User: The target is the protein component of ribonuclease P from Micrococcaceae.

Target sequence: MNLRSVMLPAANRLRASSEFSNTVRSGVRSGRRNLVLYALVEPSGVAEKTSLPSRVGFIVAKSVGNAVVRNLVKRRLRSLAASTVLQYPFGLRIVVRALPLAATSSWQELQNDYEAGFRASLSKIPETVFAEYREGANE

Starting minibinder: MNEYDKEFLEMLEKFYNQVKDEYKELFKQKAAPVLAQENLTEEEFDEAHEDLMEILATVLDVQEANQ

How does this design sit on the target?

Expert: The binder's third helix makes most of the contacts. Its Glu47, Glu50, Asp51 and Asp61 form salt bridges with target Lys62, Arg70, Lys74, Arg29 and Arg97. Binder Met53 rests against target Phe20 and Ile59, Ala57 lies against target Arg97, and Glu54 hydrogen-bonds to target Ser63. From the first helix, Met11, Phe15 and Gln18 reach target Ser17 and Ser21. All structures and binding outcomes here are predictions, with no measurements behind them.

User: The first round changes binder Met11 to Ile, Glu47 to Asp and Glu50 to Asn. What happens?

Expert: Together they are predicted to stabilize the complex, and this becomes the working design. Ile11 still touches target Ser17. Asp47 keeps the salt bridge to target Arg70 but lets go of Lys62, and Asn50 gives up the bridge to target Lys74 and a hydrogen bond to the Val60 backbone. Binder His49 gains a hydrogen bond to target Ser17, which may help, though no single substitution can be credited.

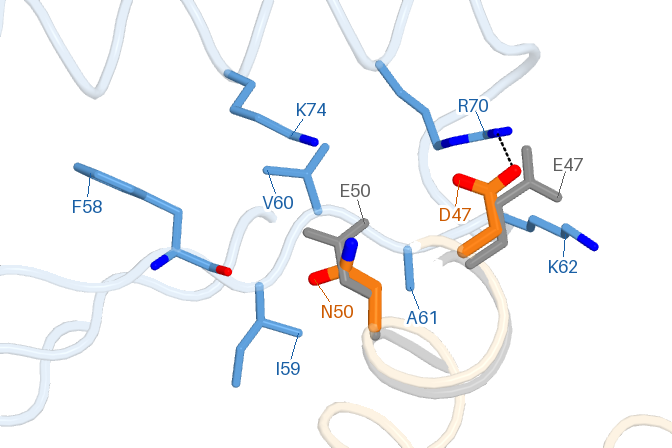
Glu50 to Asn and Glu47 to Asp, with old side chains gray, new ones orange, and target residues including Val60, Lys62, Arg70 and Lys74 blue. Each close-up shows one of several predicted models, with close polar atoms joined by dashes; the text goes by what most predictions agree on, which may be fewer bonds.

User: What about Ile11 to Phe, His49 to Phe and Glu54 to Phe?

Expert: The prediction is a large destabilization, with no reliable placement of the binder. Phenylalanine cannot make the hydrogen bonds that His49 and Glu54 offer target Ser17 and Ser63, and the added bulk may also interfere.

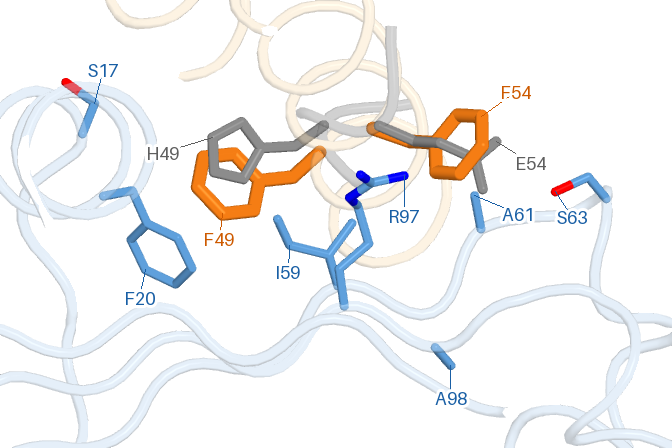
Glu54 to Phe and His49 to Phe, with target Ser17, Phe20, Ala61 and Ser63.

User: And Met53 to Trp alone?

Expert: It is predicted to destabilize the complex greatly, leaving the binding arrangement uncertain. Flexible methionine fits against target Phe20 and Ile59, where a rigid double ring probably lacks room.

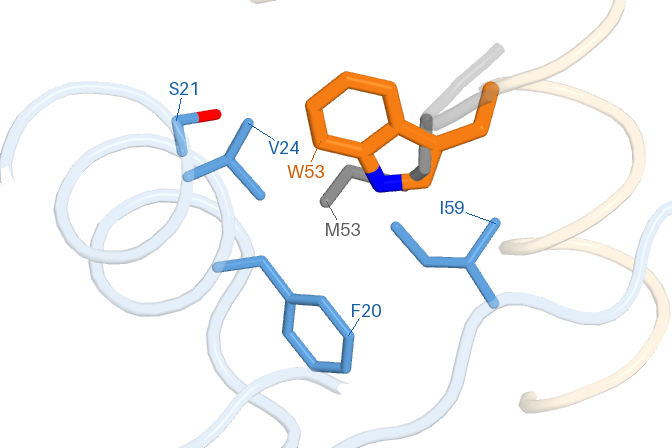
Met53 to Trp, with target Phe20, Ser21, Val24 and Ile59.

User: How do Phe15 to Tyr and Gln18 to Ile fare?

Expert: Predicted stability is essentially unchanged, so neither is kept. Tyr15 touches target Ser17 as well as Ser21, while Ile18 trades a hydrogen bond to target Ser21 for contact with Arg25. Binder Asp47 now meets target Lys62, but His49 loses its bond to target Ser17. The gains and losses may cancel.

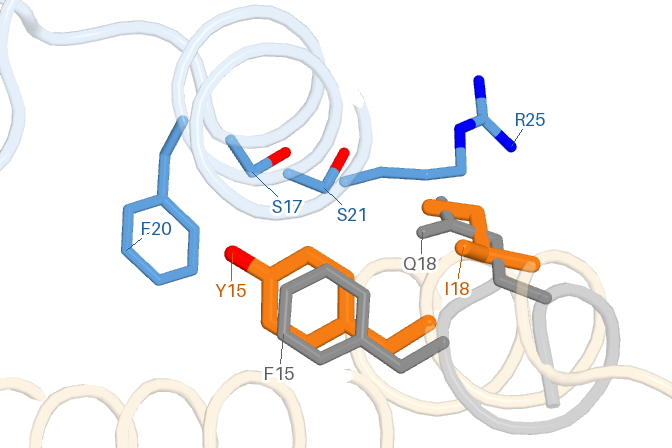
Phe15 to Tyr and Gln18 to Ile, with target Ser17, Ser21 and Arg25.

User: What comes of Phe15 to Asn, Asn50 to Tyr and Glu54 to Thr?

Expert: These are expected to destabilize the complex severely. No dependable pose emerges, so the reasons are tentative: tyrosine may crowd target Val60 and Ala61, threonine may fall short of target Ser63, and asparagine offers target Ser21 less surface than phenylalanine does.

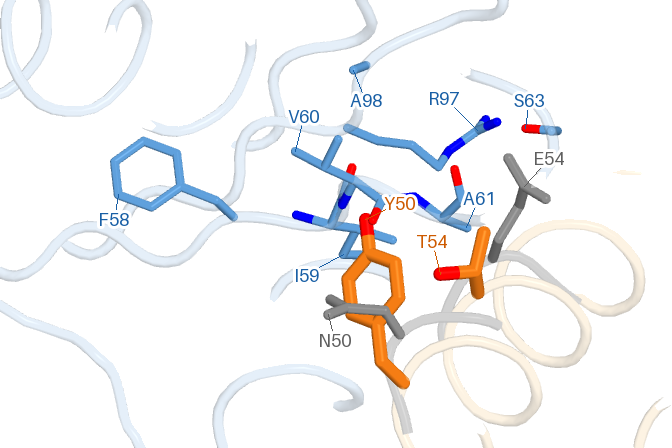
Asn50 to Tyr and Glu54 to Thr, overlaid on the working design's pose, with target Val60, Ala61 and Ser63.

User: What does Leu56 to Tyr do?

Expert: This substitution is predicted to stabilize the complex and joins the working design. Leucine touches only target Ser21, whereas tyrosine also covers Val24 and hydrogen-bonds to Arg25. A ring with a polar tip seems to suit this partly nonpolar, partly charged stretch of target helix, even though binder Gln18 loses its bond to target Ser21.

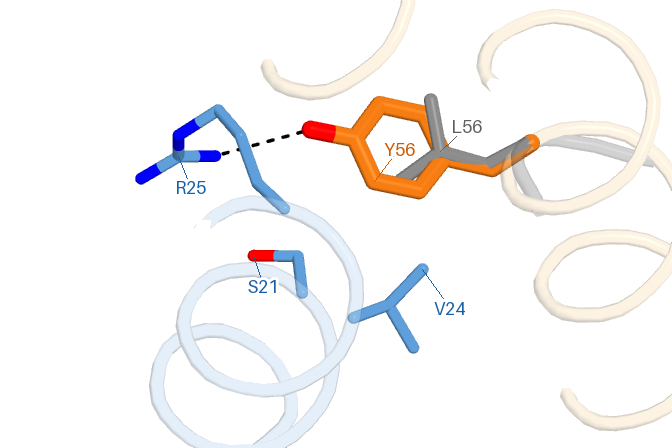
Leu56 to Tyr, with target Ser21, Val24 and Arg25.

User: Suppose the round changes Ile11 to Val and Glu54 to Tyr?

Expert: Strong destabilization is predicted. Val11 retains contact with target Ser17. Tyr54 spreads across target Ile59, Ala61 and Arg97 but loses the hydrogen bond to Ser63. That bond, or glutamate's charge near a basic surface, may be worth more than extra packing, although the valine could contribute too.

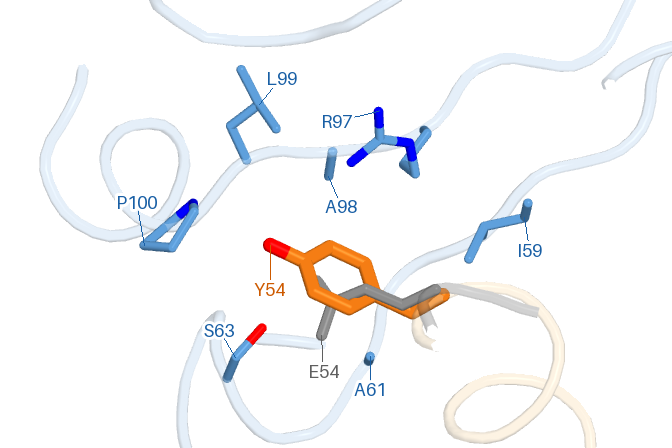
Glu54 to Tyr, with target Ile59, Ala61, Ser63 and Arg97.

User: And His49 to Tyr with Glu54 to Lys?

Expert: The pair is predicted to destabilize the complex sharply, and the binder finds no convincing position. The side chains that bond to target Ser17 and Ser63 are both replaced, and lysine may be repelled by this positively charged face.

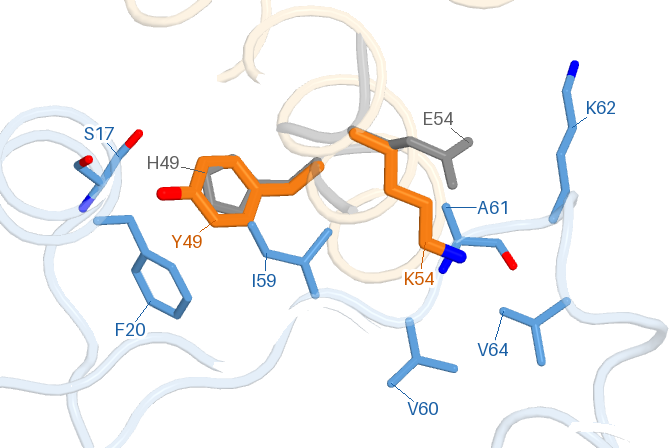
His49 to Tyr and Glu54 to Lys, overlaid on the working design's pose, with target Ser17, Phe20, Ala61 and Lys62.

User: What about Asn50 to Asp, Ala57 to Leu and Gln63 to Glu?

Expert: The modelled complex is greatly destabilized. Asp50 keeps the hydrogen bond to the target Val60 backbone, which Asn50 makes by this stage, and adds a salt bridge to target Lys74. Leu57 reaches target Val24 as well as Arg97, while binder position 63 has no lasting contact either way. However, binder Asp61 loses its bridge to target Arg29, perhaps because leucine crowds that area.

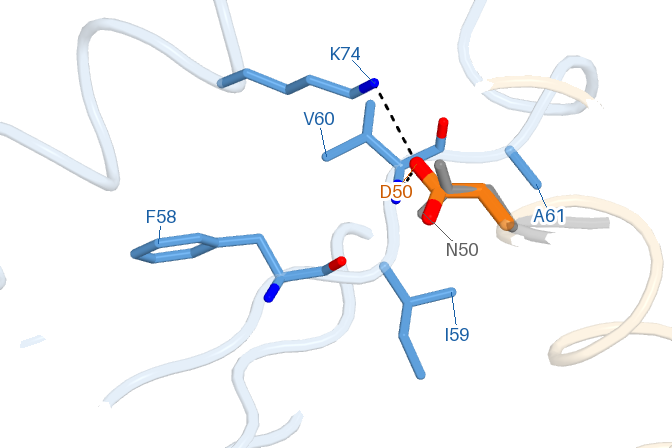
Asn50 to Asp, with target Val60, Ala61 and Lys74.

User: How does Asp51 to Asn compare?

Expert: It is predicted to destabilize the complex. Both side chains lie against target Lys62 and hydrogen-bond to its backbone, so the contacts do not explain the difference. Losing a negative charge near lysine is a plausible cause.

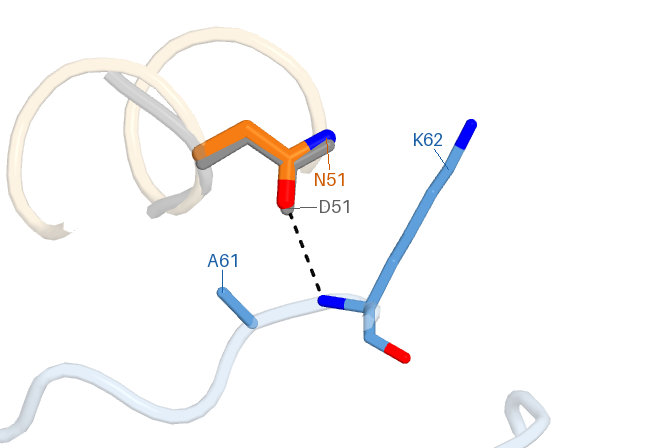
Asp51 to Asn, with target Ala61 and Lys62.

User: What follows from Ile11 to Gln, Phe15 to His and Glu54 to Leu?

Expert: A large destabilization is expected, and the new contacts cannot be trusted. Polar groups replace the nonpolar ones facing target Ser17 and Ser21, while leucine cannot hydrogen-bond to target Ser63. Either change could be costly.

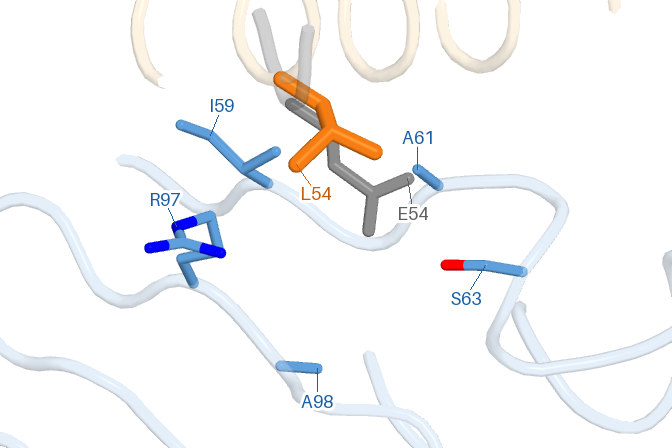
Glu54 to Leu, with target Ala61, Ser63 and Arg97.

User: And Phe15 to Ile, Met53 to Tyr and Thr58 to Tyr?

Expert: This set is predicted to destabilize the complex. Tyr53 keeps contact with target Phe20 and Ile59, adds Ser21 and bonds to the Ser17 backbone, and binder Asp47 picks up target Lys62. Yet binder His49 loses its hold on target Ser17, possibly displaced by the new ring. Ile15 only grazes target Ser21, and Tyr58 loses threonine's faint contact with target Arg97.

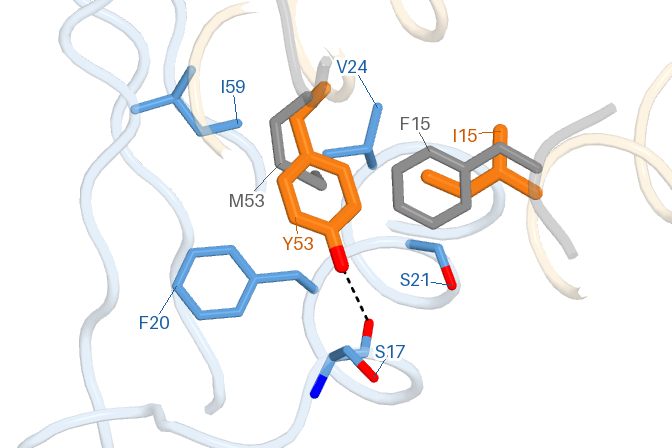
Met53 to Tyr and Phe15 to Ile, with target Ser17, Phe20, Ser21 and Ile59.

User: What happens with Asp51 to Tyr and Tyr56 to Glu?

Expert: They heavily destabilize the predicted complex, which has no well-defined arrangement. Likely costs are the loss of the acid beside target Lys62 and of the ring covering target Ser21 and Val24.

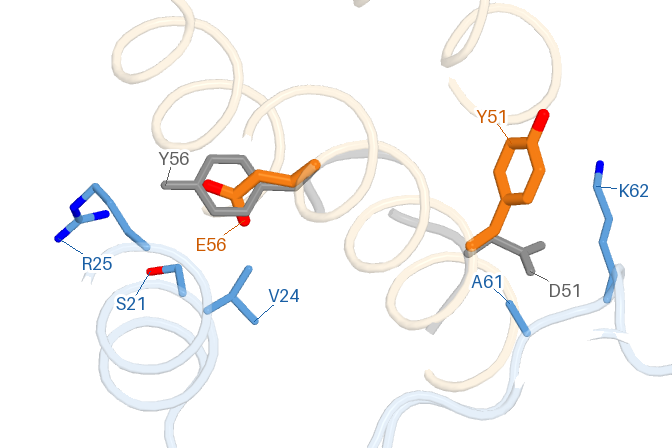
Tyr56 to Glu and Asp51 to Tyr, overlaid on the working design's pose, with target Val24, Arg25 and Lys62.

User: What about Ala57 to Asp?

Expert: This alone is predicted to destabilize the complex greatly, with no credible pose. Alanine sits against target Arg97, so an acid might look attractive, but the space is probably too tight for a larger group that must also shed its water.

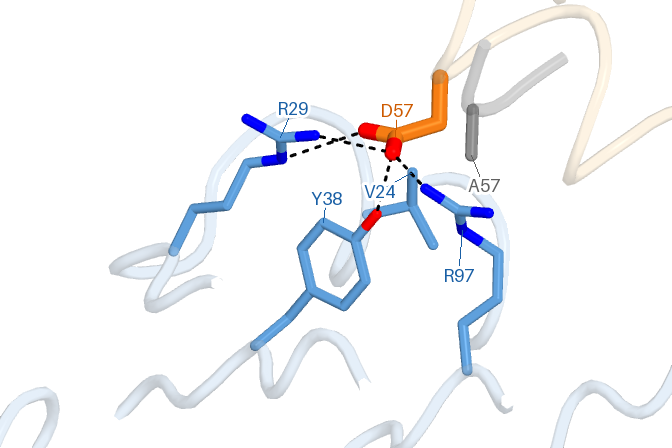
Ala57 to Asp, with target Val24, Arg29, Tyr38 and Arg97.

User: How do Leu12 to Ala and Phe15 to Leu fare?

Expert: They are predicted to stabilize the complex greatly, and both enter the working design. Position 12 has no lasting target contact before or after, and Leu15 merely brushes target Ser21, where phenylalanine rests against it. Elsewhere, binder His49 gains contact with target Phe20, and Met53 with target Ser21. Smaller side chains on the first helix may let the third settle closer, though their separate effects are unknown.

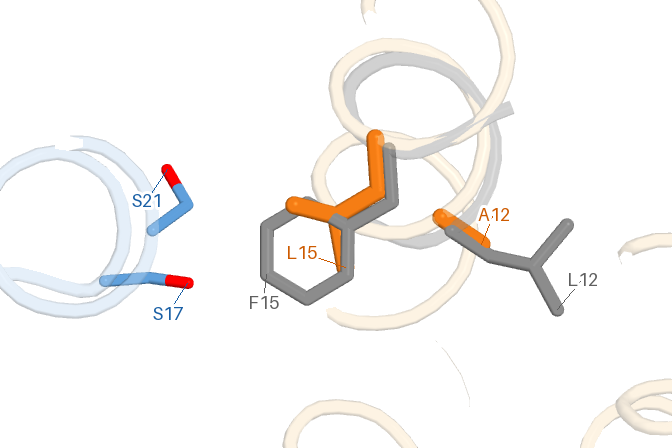
Phe15 to Leu and Leu12 to Ala, with target Ser17 and Ser21.

User: And Asn50 to Trp with Asp61 to Glu?

Expert: Destabilization is predicted, so the working design stands. Trp50 leans on target Phe20 and Ile59 and abandons the backbone bond to Val60, while binder His49 loses contact with target Phe20. Glu61 keeps the bridges to target Arg29 and Arg97 and adds packing against Arg29, and binder Asp47 touches target Lys62. Tryptophan therefore looks the likelier cause.

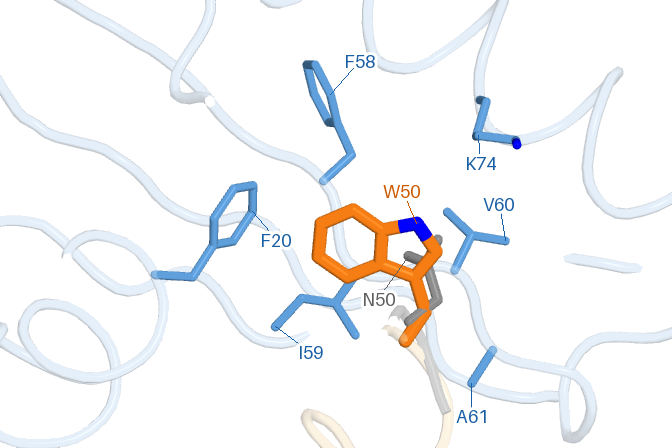
Asn50 to Trp, with target Phe20, Ile59 and Val60.

User: Which design is best overall?

Expert: It is the one combining Met11 to Ile, Leu12 to Ala, Phe15 to Leu, Glu47 to Asp, Glu50 to Asn and Leu56 to Tyr. Its complex is predicted to be far more stable than the starting one, with a confidently modelled interface.

Its sequence: MNEYDKEFLEIAEKLYNQVKDEYKELFKQKAAPVLAQENLTEEEFDDAHNDLMEIYATVLDVQEANQ

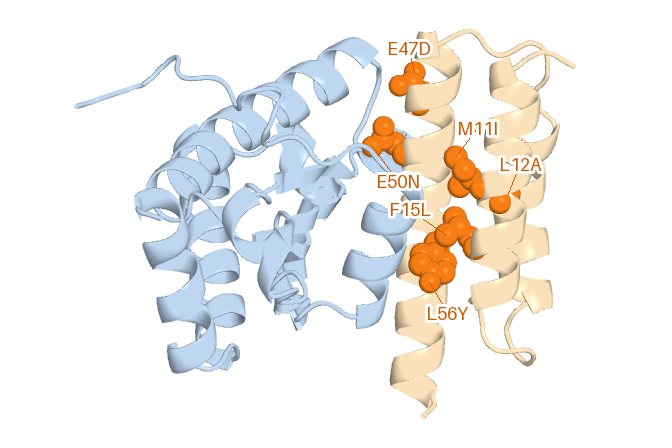
The whole final complex, with the target pale blue, the binder pale orange and side chains that differ from the start as orange spheres.

User: What does this target want from a binder?

Expert: The predictions favor a helix with a compact nonpolar centre and acids facing the target's basic residues. In the centre, flexible Met53 fits target Phe20 and Ile59, small Ala57 fits against target Arg97, and Tyr56 and Leu60 cover target Val24 and Arg25. Among the acids, Asp47 pairs with target Arg70, Asp51 meets target Lys62, and Asp61 bridges target Arg29 and Arg97.

Hydrogen bonds from binder His49, Asn50 and Glu54 to target Ser17, the Val60 backbone and Ser63 complete that face. Every variant replacing Glu54 fares far worse, though each carries other substitutions. On the first helix, Ile11 touches target Ser17, and the smaller pair Ala12 and Leu15 is favored.

The predictions argue against tryptophan at binder position 53, aspartate at 57 and removing the charge at 51. Less certainly, since those substitutions come in groups, they also discourage large aromatic side chains at 49, 50 and 54.